A lone tryptophan sits in a loop at one end of the binding site on Glr1424, a protein from Gloeobacter. The site also takes in helices, strands and a loop near the start of the chain, and the design facing it is a two-helix minibinder of 64 residues.

Target sequence, possibly one domain of the protein: MAGPFTADFAVEPLSSKQLGRLLADLRSELEILYGPRLVRSVLFGSYARGAAGSESDVDVLTVLTDPVDPMLEIERTGALVGRLLSEHGKLVGLLAVGKLLYDTGGWSLVENVREEGIEF

Starting binder: SKEERAARRLEIIEEALEIVGKEKKKAYPLMLKKGEDELDVYMDFYNKMMSILREAVREMRKLN

Co-folded model of the target and the binder:
């Protein structure tokens, strides 16, 4: 029986179809984990720009209802990121912010995501 | 074998997570001290974590 980490880890970036499957799985897991706290999920970074290379992570910003402690959300999502790595062979960089910070801006990361991100 | 490869990959990720845990222990006290610096401390830790995990994935890939 195949277990986690038995398959090859692809060097190539995900195709559009593969990325779509990963994002769908991620969205489903986030909906289960956060329920009504989940405001939006936004792909950003090299995959959103169409510039992904072999070393690119899948960068995702999760916007949650306030208050948000982003260090706690790293812990809360660790198992989910591990499952995605095992199932899809790519590392997901998952950041969390509160709705207030996302809506008001002033942090360069959030501004870049709002301009170039792809909501899913 | 598939089992040996999976076991080695688990060792790699477990070692990486220990290093991430040490970095987190350094970062948490700094975040608690200042509100404005909190985002900078968080992003510094996040970037270190992603770098550690990215290296672990490279090592796992060598076992393909």
């Amino acid at each position: 029986m195949a277990g986690p980490f038995t398959a090859d880890f692809a060097v190539e970036p995900l195709s559009s179809k593969q990325l779509g499957r990963l994002l769908a799985d991620l969205r489903s897991e986030l909906e289960i984990l956060y329920g009504p706290r989940l405001v939006r999920s936004v792909l950003f970074g090299s995959y959103a720009r169409g510039a992904a290379g072999s070393e690119s992570d899948v960068d995702v910003l999760t916007v949650l209802t306030d208050p948000v402690d982003p260090m706690l959300e790293i812990e809360r999502t660790g198992a989910l990121v591990g499952r995605l790595l095992s199932e899809h062979g790519k590392l997901v960089g998952l950041l969390a912010v509160g709705k207030l910070l996302y809506d008001t801006g002033g942090w360069s990361l959030v501004e870049n995501v709002r301009e170039e991100g792809i909501e899913f | 074998s598939k089992e040996e490869r999976a076991a080695r990959r688990l060792e790699i990720i477990e070692e990486a997570l220990e290093i991430v845990g040490k970095e987190k222990k350094k970062a948490y006290p700094l975040m608690l001290k200042k509100g404005e610096d909190e985002l900078d401390v968080y992003m510094d830790f996040y970037n270190k974590m992603m770098s550690i995990l990215r290296e672990a994935v490279r090592e796992m890939r060598k076992l393909n």

All structures and outcomes here are computed predictions, not measurements, and real binding may differ.

## Trial 1

What does R5N/F45G do to the starting binder?

Predicted affinity decreases sharply. Binder R5 had bonded to target D8 and the T6 backbone, while binder F45 covered target M71 and I74. Glycine removes that cover and may weaken helix 2, but no reliable pose emerges to show which change matters.

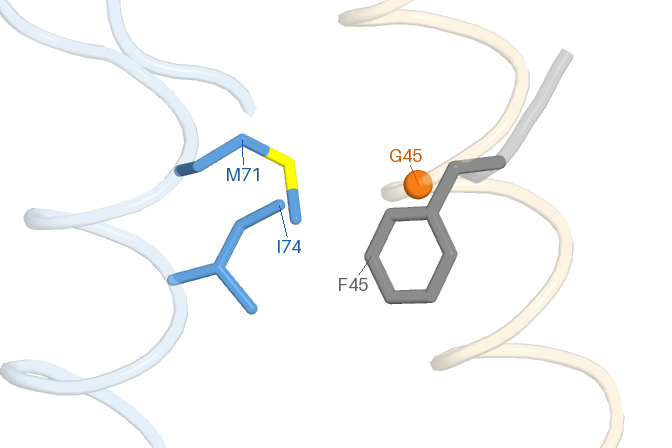
F45G near target M71 and I74, with the old side chain gray, the new one orange and target residues blue. Each close-up shows one of several predicted models, with close polar atoms joined by dashes; the text goes by what most predictions agree on, which may be fewer bonds.

## Trial 2

How does Y28M/M43V, one change in each helix, compare?

The calculation rates it about the same, so the start remains the running best. Binder position 28 still touches target M71, and position 43 still meets the target's tryptophan, W107. Smaller nonpolar side chains apparently suffice.

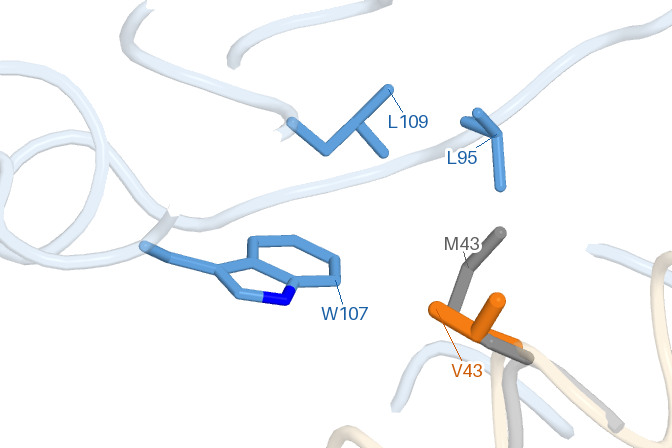
M43V beside target L95, W107 and L109.

## Trial 3

What follows from R9N/Y46E?

The pair is far inferior by the score, and the binder cannot be placed with confidence. Its R9 had hydrogen-bonded to the backbone of target F5 and A7, and its Y46 lay against target G93 and L95. Asparagine may be too short, and glutamate too polar for that strand surface.

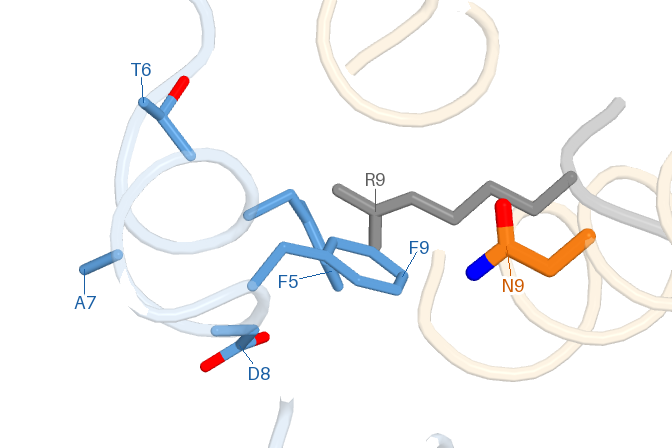
R9N at the target loop from F5 to F9.

## Trial 4

What happens with M31Y, in helix 1?

Predicted affinity increases, and M31Y is carried forward. Methionine touched only target M71; tyrosine keeps that contact and also rests on target D69, forming a hydrogen bond. A ring with a polar tip seems to suit this mixed surface.

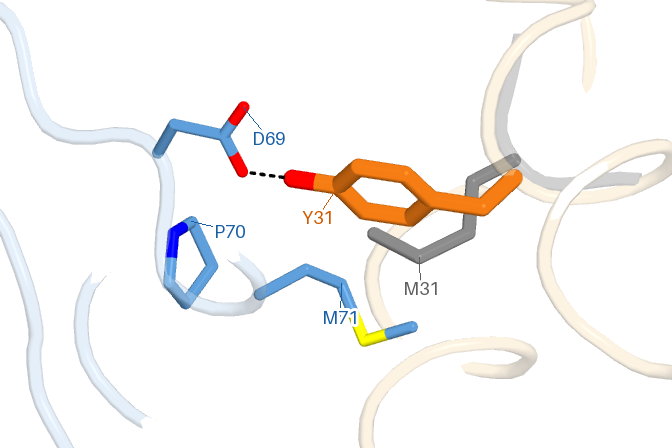
M31Y with target D69, P70 and M71.

## Trial 5

How does the running best respond to K24Y/R61H?

The pair is predicted to stabilize the complex, and both changes are kept. Binder Y24 still packs against target M71 and E75, trading lysine's salt bridge for a hydrogen bond to the M71 backbone. Late in helix 2, H61 stays against target F9 and V11 but loses the bridge to E55. Neither change can be credited alone.

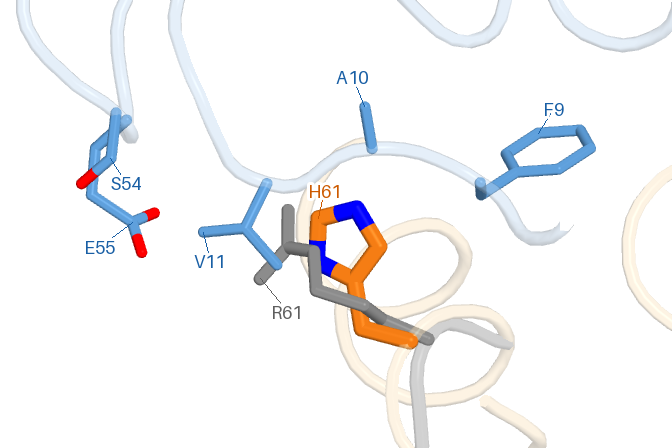
R61H near target F9, V11 and E55.

## Trial 6

What is the effect of R5E/M50S?

It is strongly disfavored by the calculation. Binder position 5 reverses charge and loses its salt bridge to target D8. In helix 2, M50 had spanned target D57, L91 and G93, whereas serine only grazes L91. Either loss could be responsible.

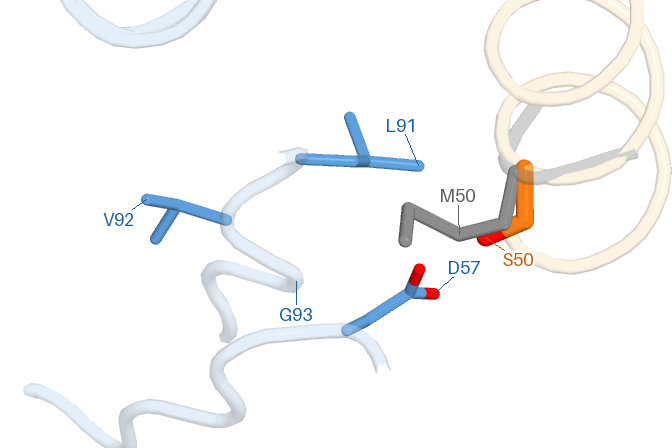
M50S facing target D57, L91 and G93.

## Trial 7

Where does Y24E/Y46H leave the design?

Predicted affinity is essentially unchanged, and the running best stays. Binder H46 preserves the packing on target G93 and L95, suggesting that a smaller ring can serve. Binder E24 gives up tyrosine's contacts and sits near the like charge of target E75; the contacts do not explain why this is tolerated.

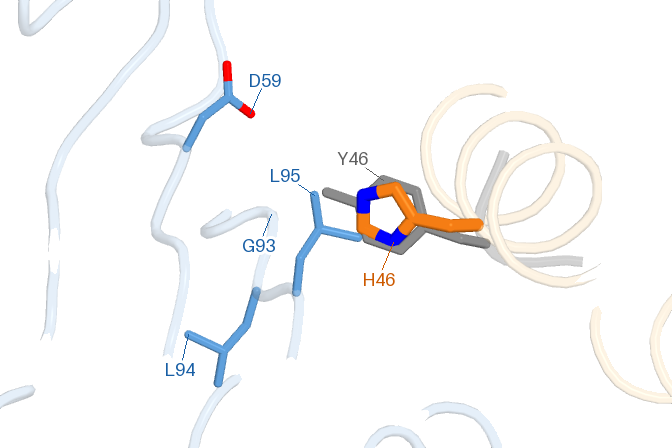
Y46H over target G93 and L95.

## Trial 8

What does R9K, in helix 1, do alone?

Predicted affinity is lower. Lysine still touches target F9 but lacks arginine's salt bridge to target D8. Since the charge is the same, the reach and shape of arginine's tip probably matter.

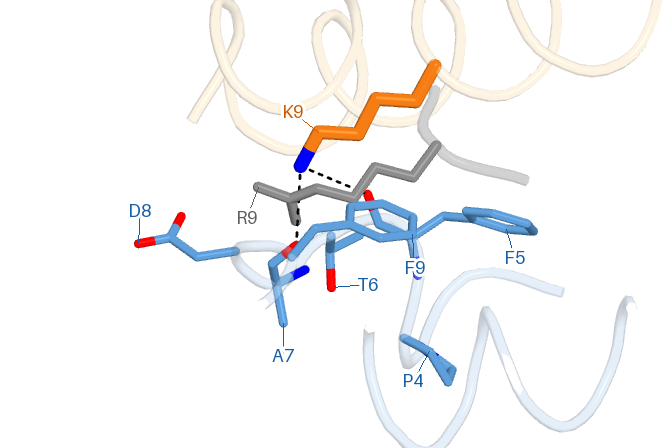
R9K beside target F5, D8 and F9.

## Trial 9

How does M50V fare?

It is inferior by the score. Valine only brushes target D57 and L91 and misses G93, all of which methionine packed against. As with serine, the side chain appears too short, even though this one is nonpolar.

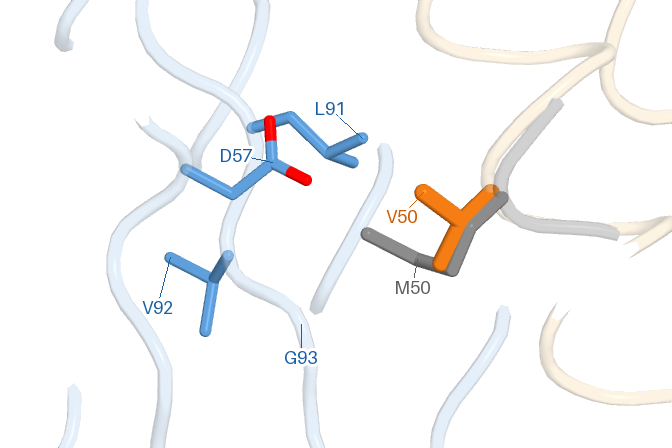
M50V opposite target D57, L91 and G93.

## Trial 10

What comes of R5Y/Y24M, both in helix 1?

These changes are predicted to destabilize the complex. Binder Y5 finds no lasting partner where arginine paired with target D8. Binder M24 lies against target M71 and L72 but loses the backbone hydrogen bond and the E75 contact. Lost polar bonds at either position may account for the result.

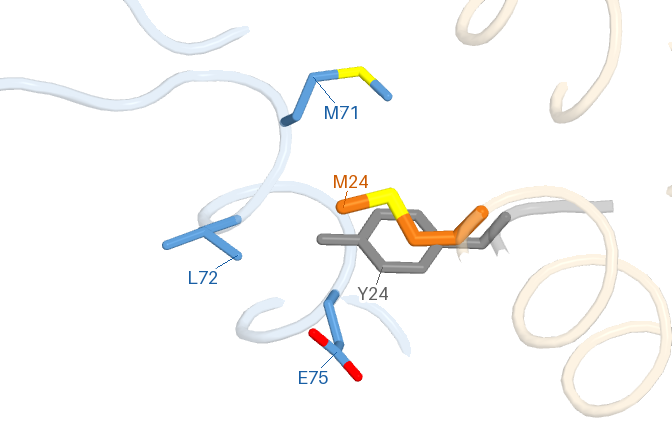
Y24M near target M71, L72 and E75.

## Trial 11

How does Y24R/N64Q compare?

It is about level by the score and is not adopted. Binder R24 keeps tyrosine's contacts and adds a salt bridge to target E75. At the binder's end, Q64 loses the hydrogen bond to the target F9 backbone. Gains and losses may cancel.

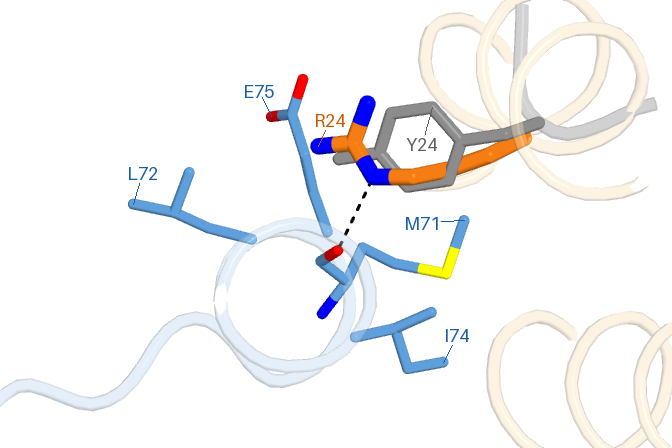
Y24R alongside target M71 and E75.

## Trial 12

What happens when helix 1 takes I13W/Y28R?

Predicted affinity is higher, making this the running best. Isoleucine touched target L85 and S86; tryptophan spreads across target F5, G82, L85 and L91, a broad nonpolar patch. Binder R28 replaces a hydrogen bond to target D69 with a salt bridge, keeping contact with target L72 but not M71. Either change could supply the gain.

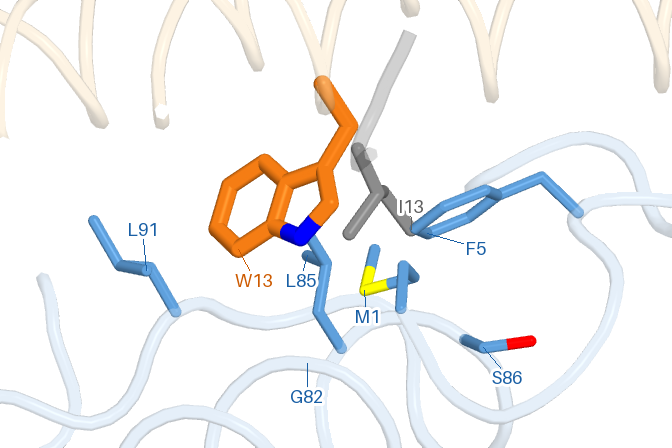
I13W among target F5, G82, L85 and L91.

## Trial 13

What does R9M do in this setting?

Predicted affinity decreases greatly. Arginine held the backbone of target F5 and A7 and paired with D8. Methionine's side chain cannot make those bonds and lies against target L85 instead. Binder A6, L10 and W13 also lose contact with the target loop, suggesting that arginine anchors it.

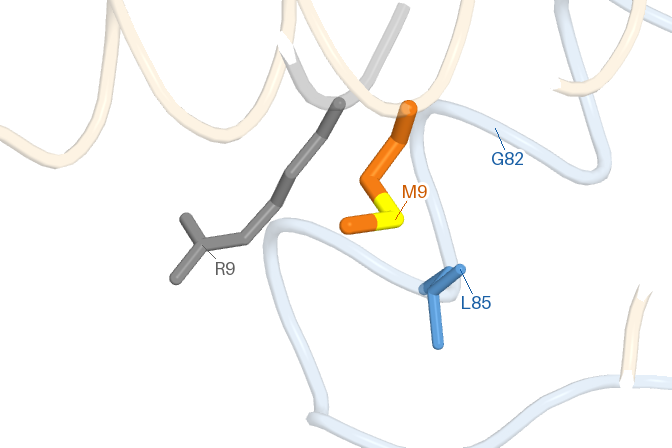
R9M near target G82 and L85, with the old binder laid onto the new pose.

## Trial 14

And R58K, in helix 2?

The calculation shows no real preference, so arginine stays. Lysine retains the salt bridge to target E55 and also packs against it. Either positive side chain seems adequate here.

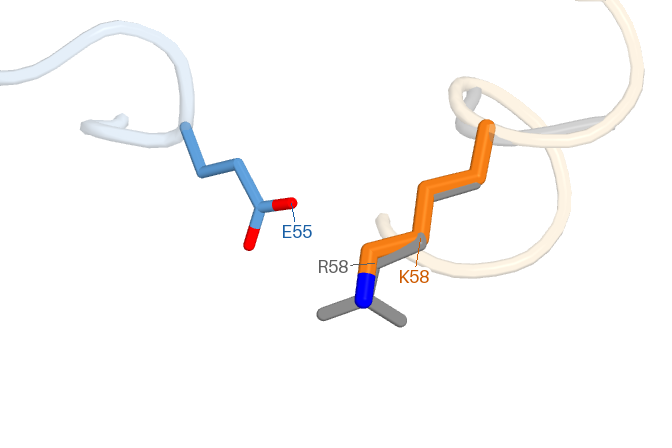
R58K next to target E55.

## Trial 15

What results from M60A, late in helix 2?

The change is disfavored by the calculation. Methionine reached target F5, F9 and L85, while alanine reaches only F9, probably leaving a nonpolar hollow underfilled. Binder R5 also loses its bridge to target D8.

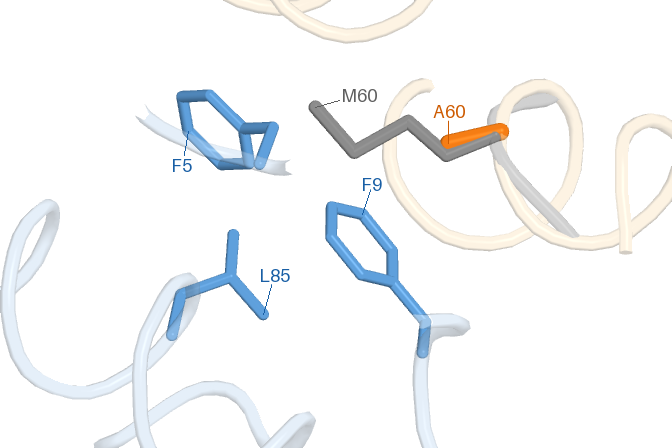
M60A with target F5, F9 and L85.

## Trial 16

How does Y31N affect the complex?

It is predicted to destabilize it. Tyrosine rested on target P70 and M71, but asparagine makes no persistent contact. Polarity alone seems insufficient without the size to reach this surface.

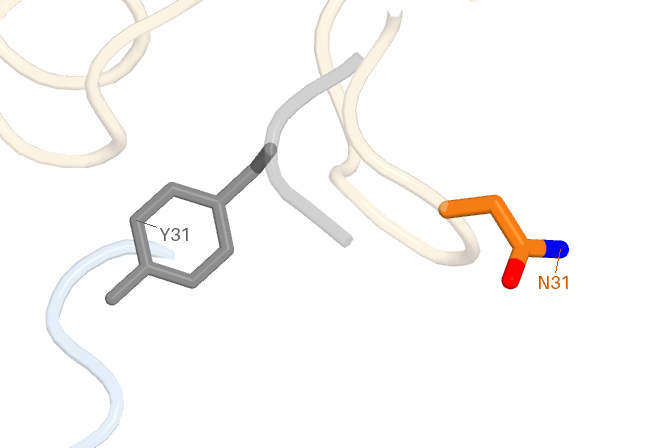
Y31N, with the old binder laid onto the new pose and no target residue close enough to draw.

## Trial 17

What does Y42R/L53S do in helix 2?

Predicted affinity is much lower. Binder Y42 fitted against target P70, I74 and L95 and hydrogen-bonded to the A96 backbone; arginine keeps only P70. Binder S53 still touches target L91, with less nonpolar surface than leucine. The contacts point toward position 42, though the changes are not tested separately.

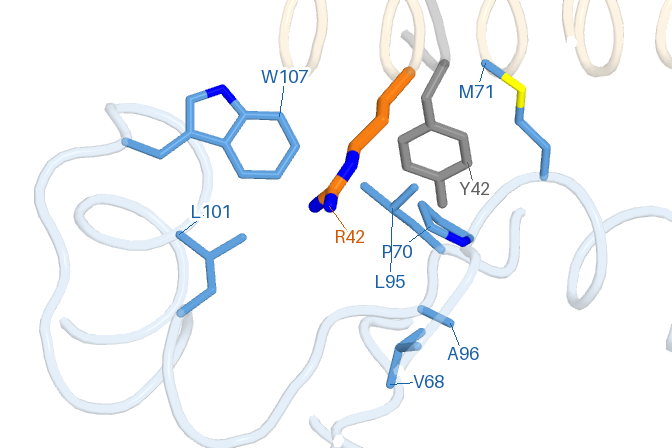
Y42R amid target P70, L95, A96 and W107.

## Trial 18

What is the outcome of R9W?

It is far inferior by the score. The pose shifts, and tryptophan settles on target V81, G82, L85 and L91, bonding to the G78 backbone. These new contacts apparently cannot replace arginine's hold on target F5, A7 and D8.

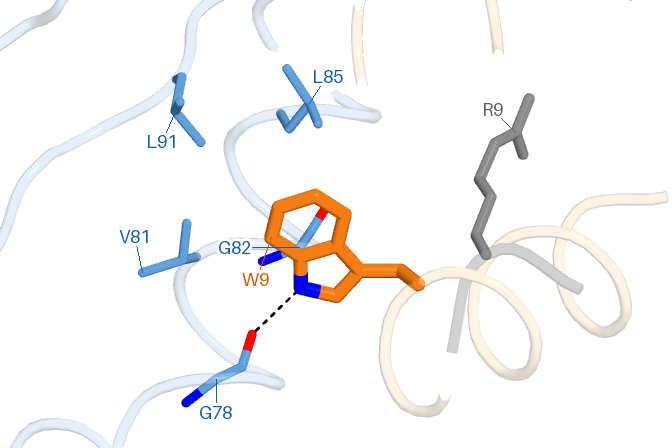
R9W near target G78, V81, L85 and L91, with the old binder laid onto the new pose.

## What the target wants

The overall best comes from trial 12 and carries I13W/K24Y/Y28R/M31Y/R61H. It is far superior to the start by the score, and its interface is confidently predicted.

Final binder: SKEERAARRLEIWEEALEIVGKEYKKARPLYLKKGEDELDVYMDFYNKMMSILREAVREMHKLN

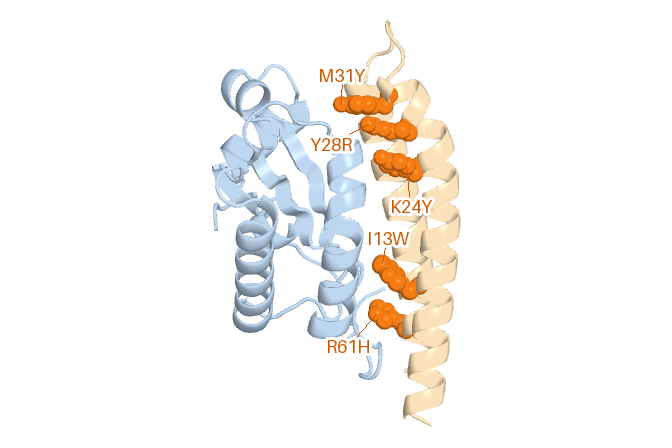
The final complex, with the target pale blue, the binder pale orange and side chains that differ from the start as orange spheres.

Most clearly, the predictions favor arginine at binder position 9, bonding to target D8 and the neighboring backbone. Single changes also support long nonpolar side chains at binder positions 50 and 60, and tyrosine at 31 against target P70 and M71.

Paired changes suggest, less directly, that the binder benefits from W13 and L53 near target L91, rings at 42, 45 and 46 over the target's I74 and L95 surface, and R5 opposite target D8. Binder positions 24, 28, 43 and 58 allow some variety.

The predictions argue against replacing binder R9, even with lysine, against shortening the side chains at 31, 50 and 60, and, more tentatively, against putting charges at 42 or 46, where the target offers mostly nonpolar surface.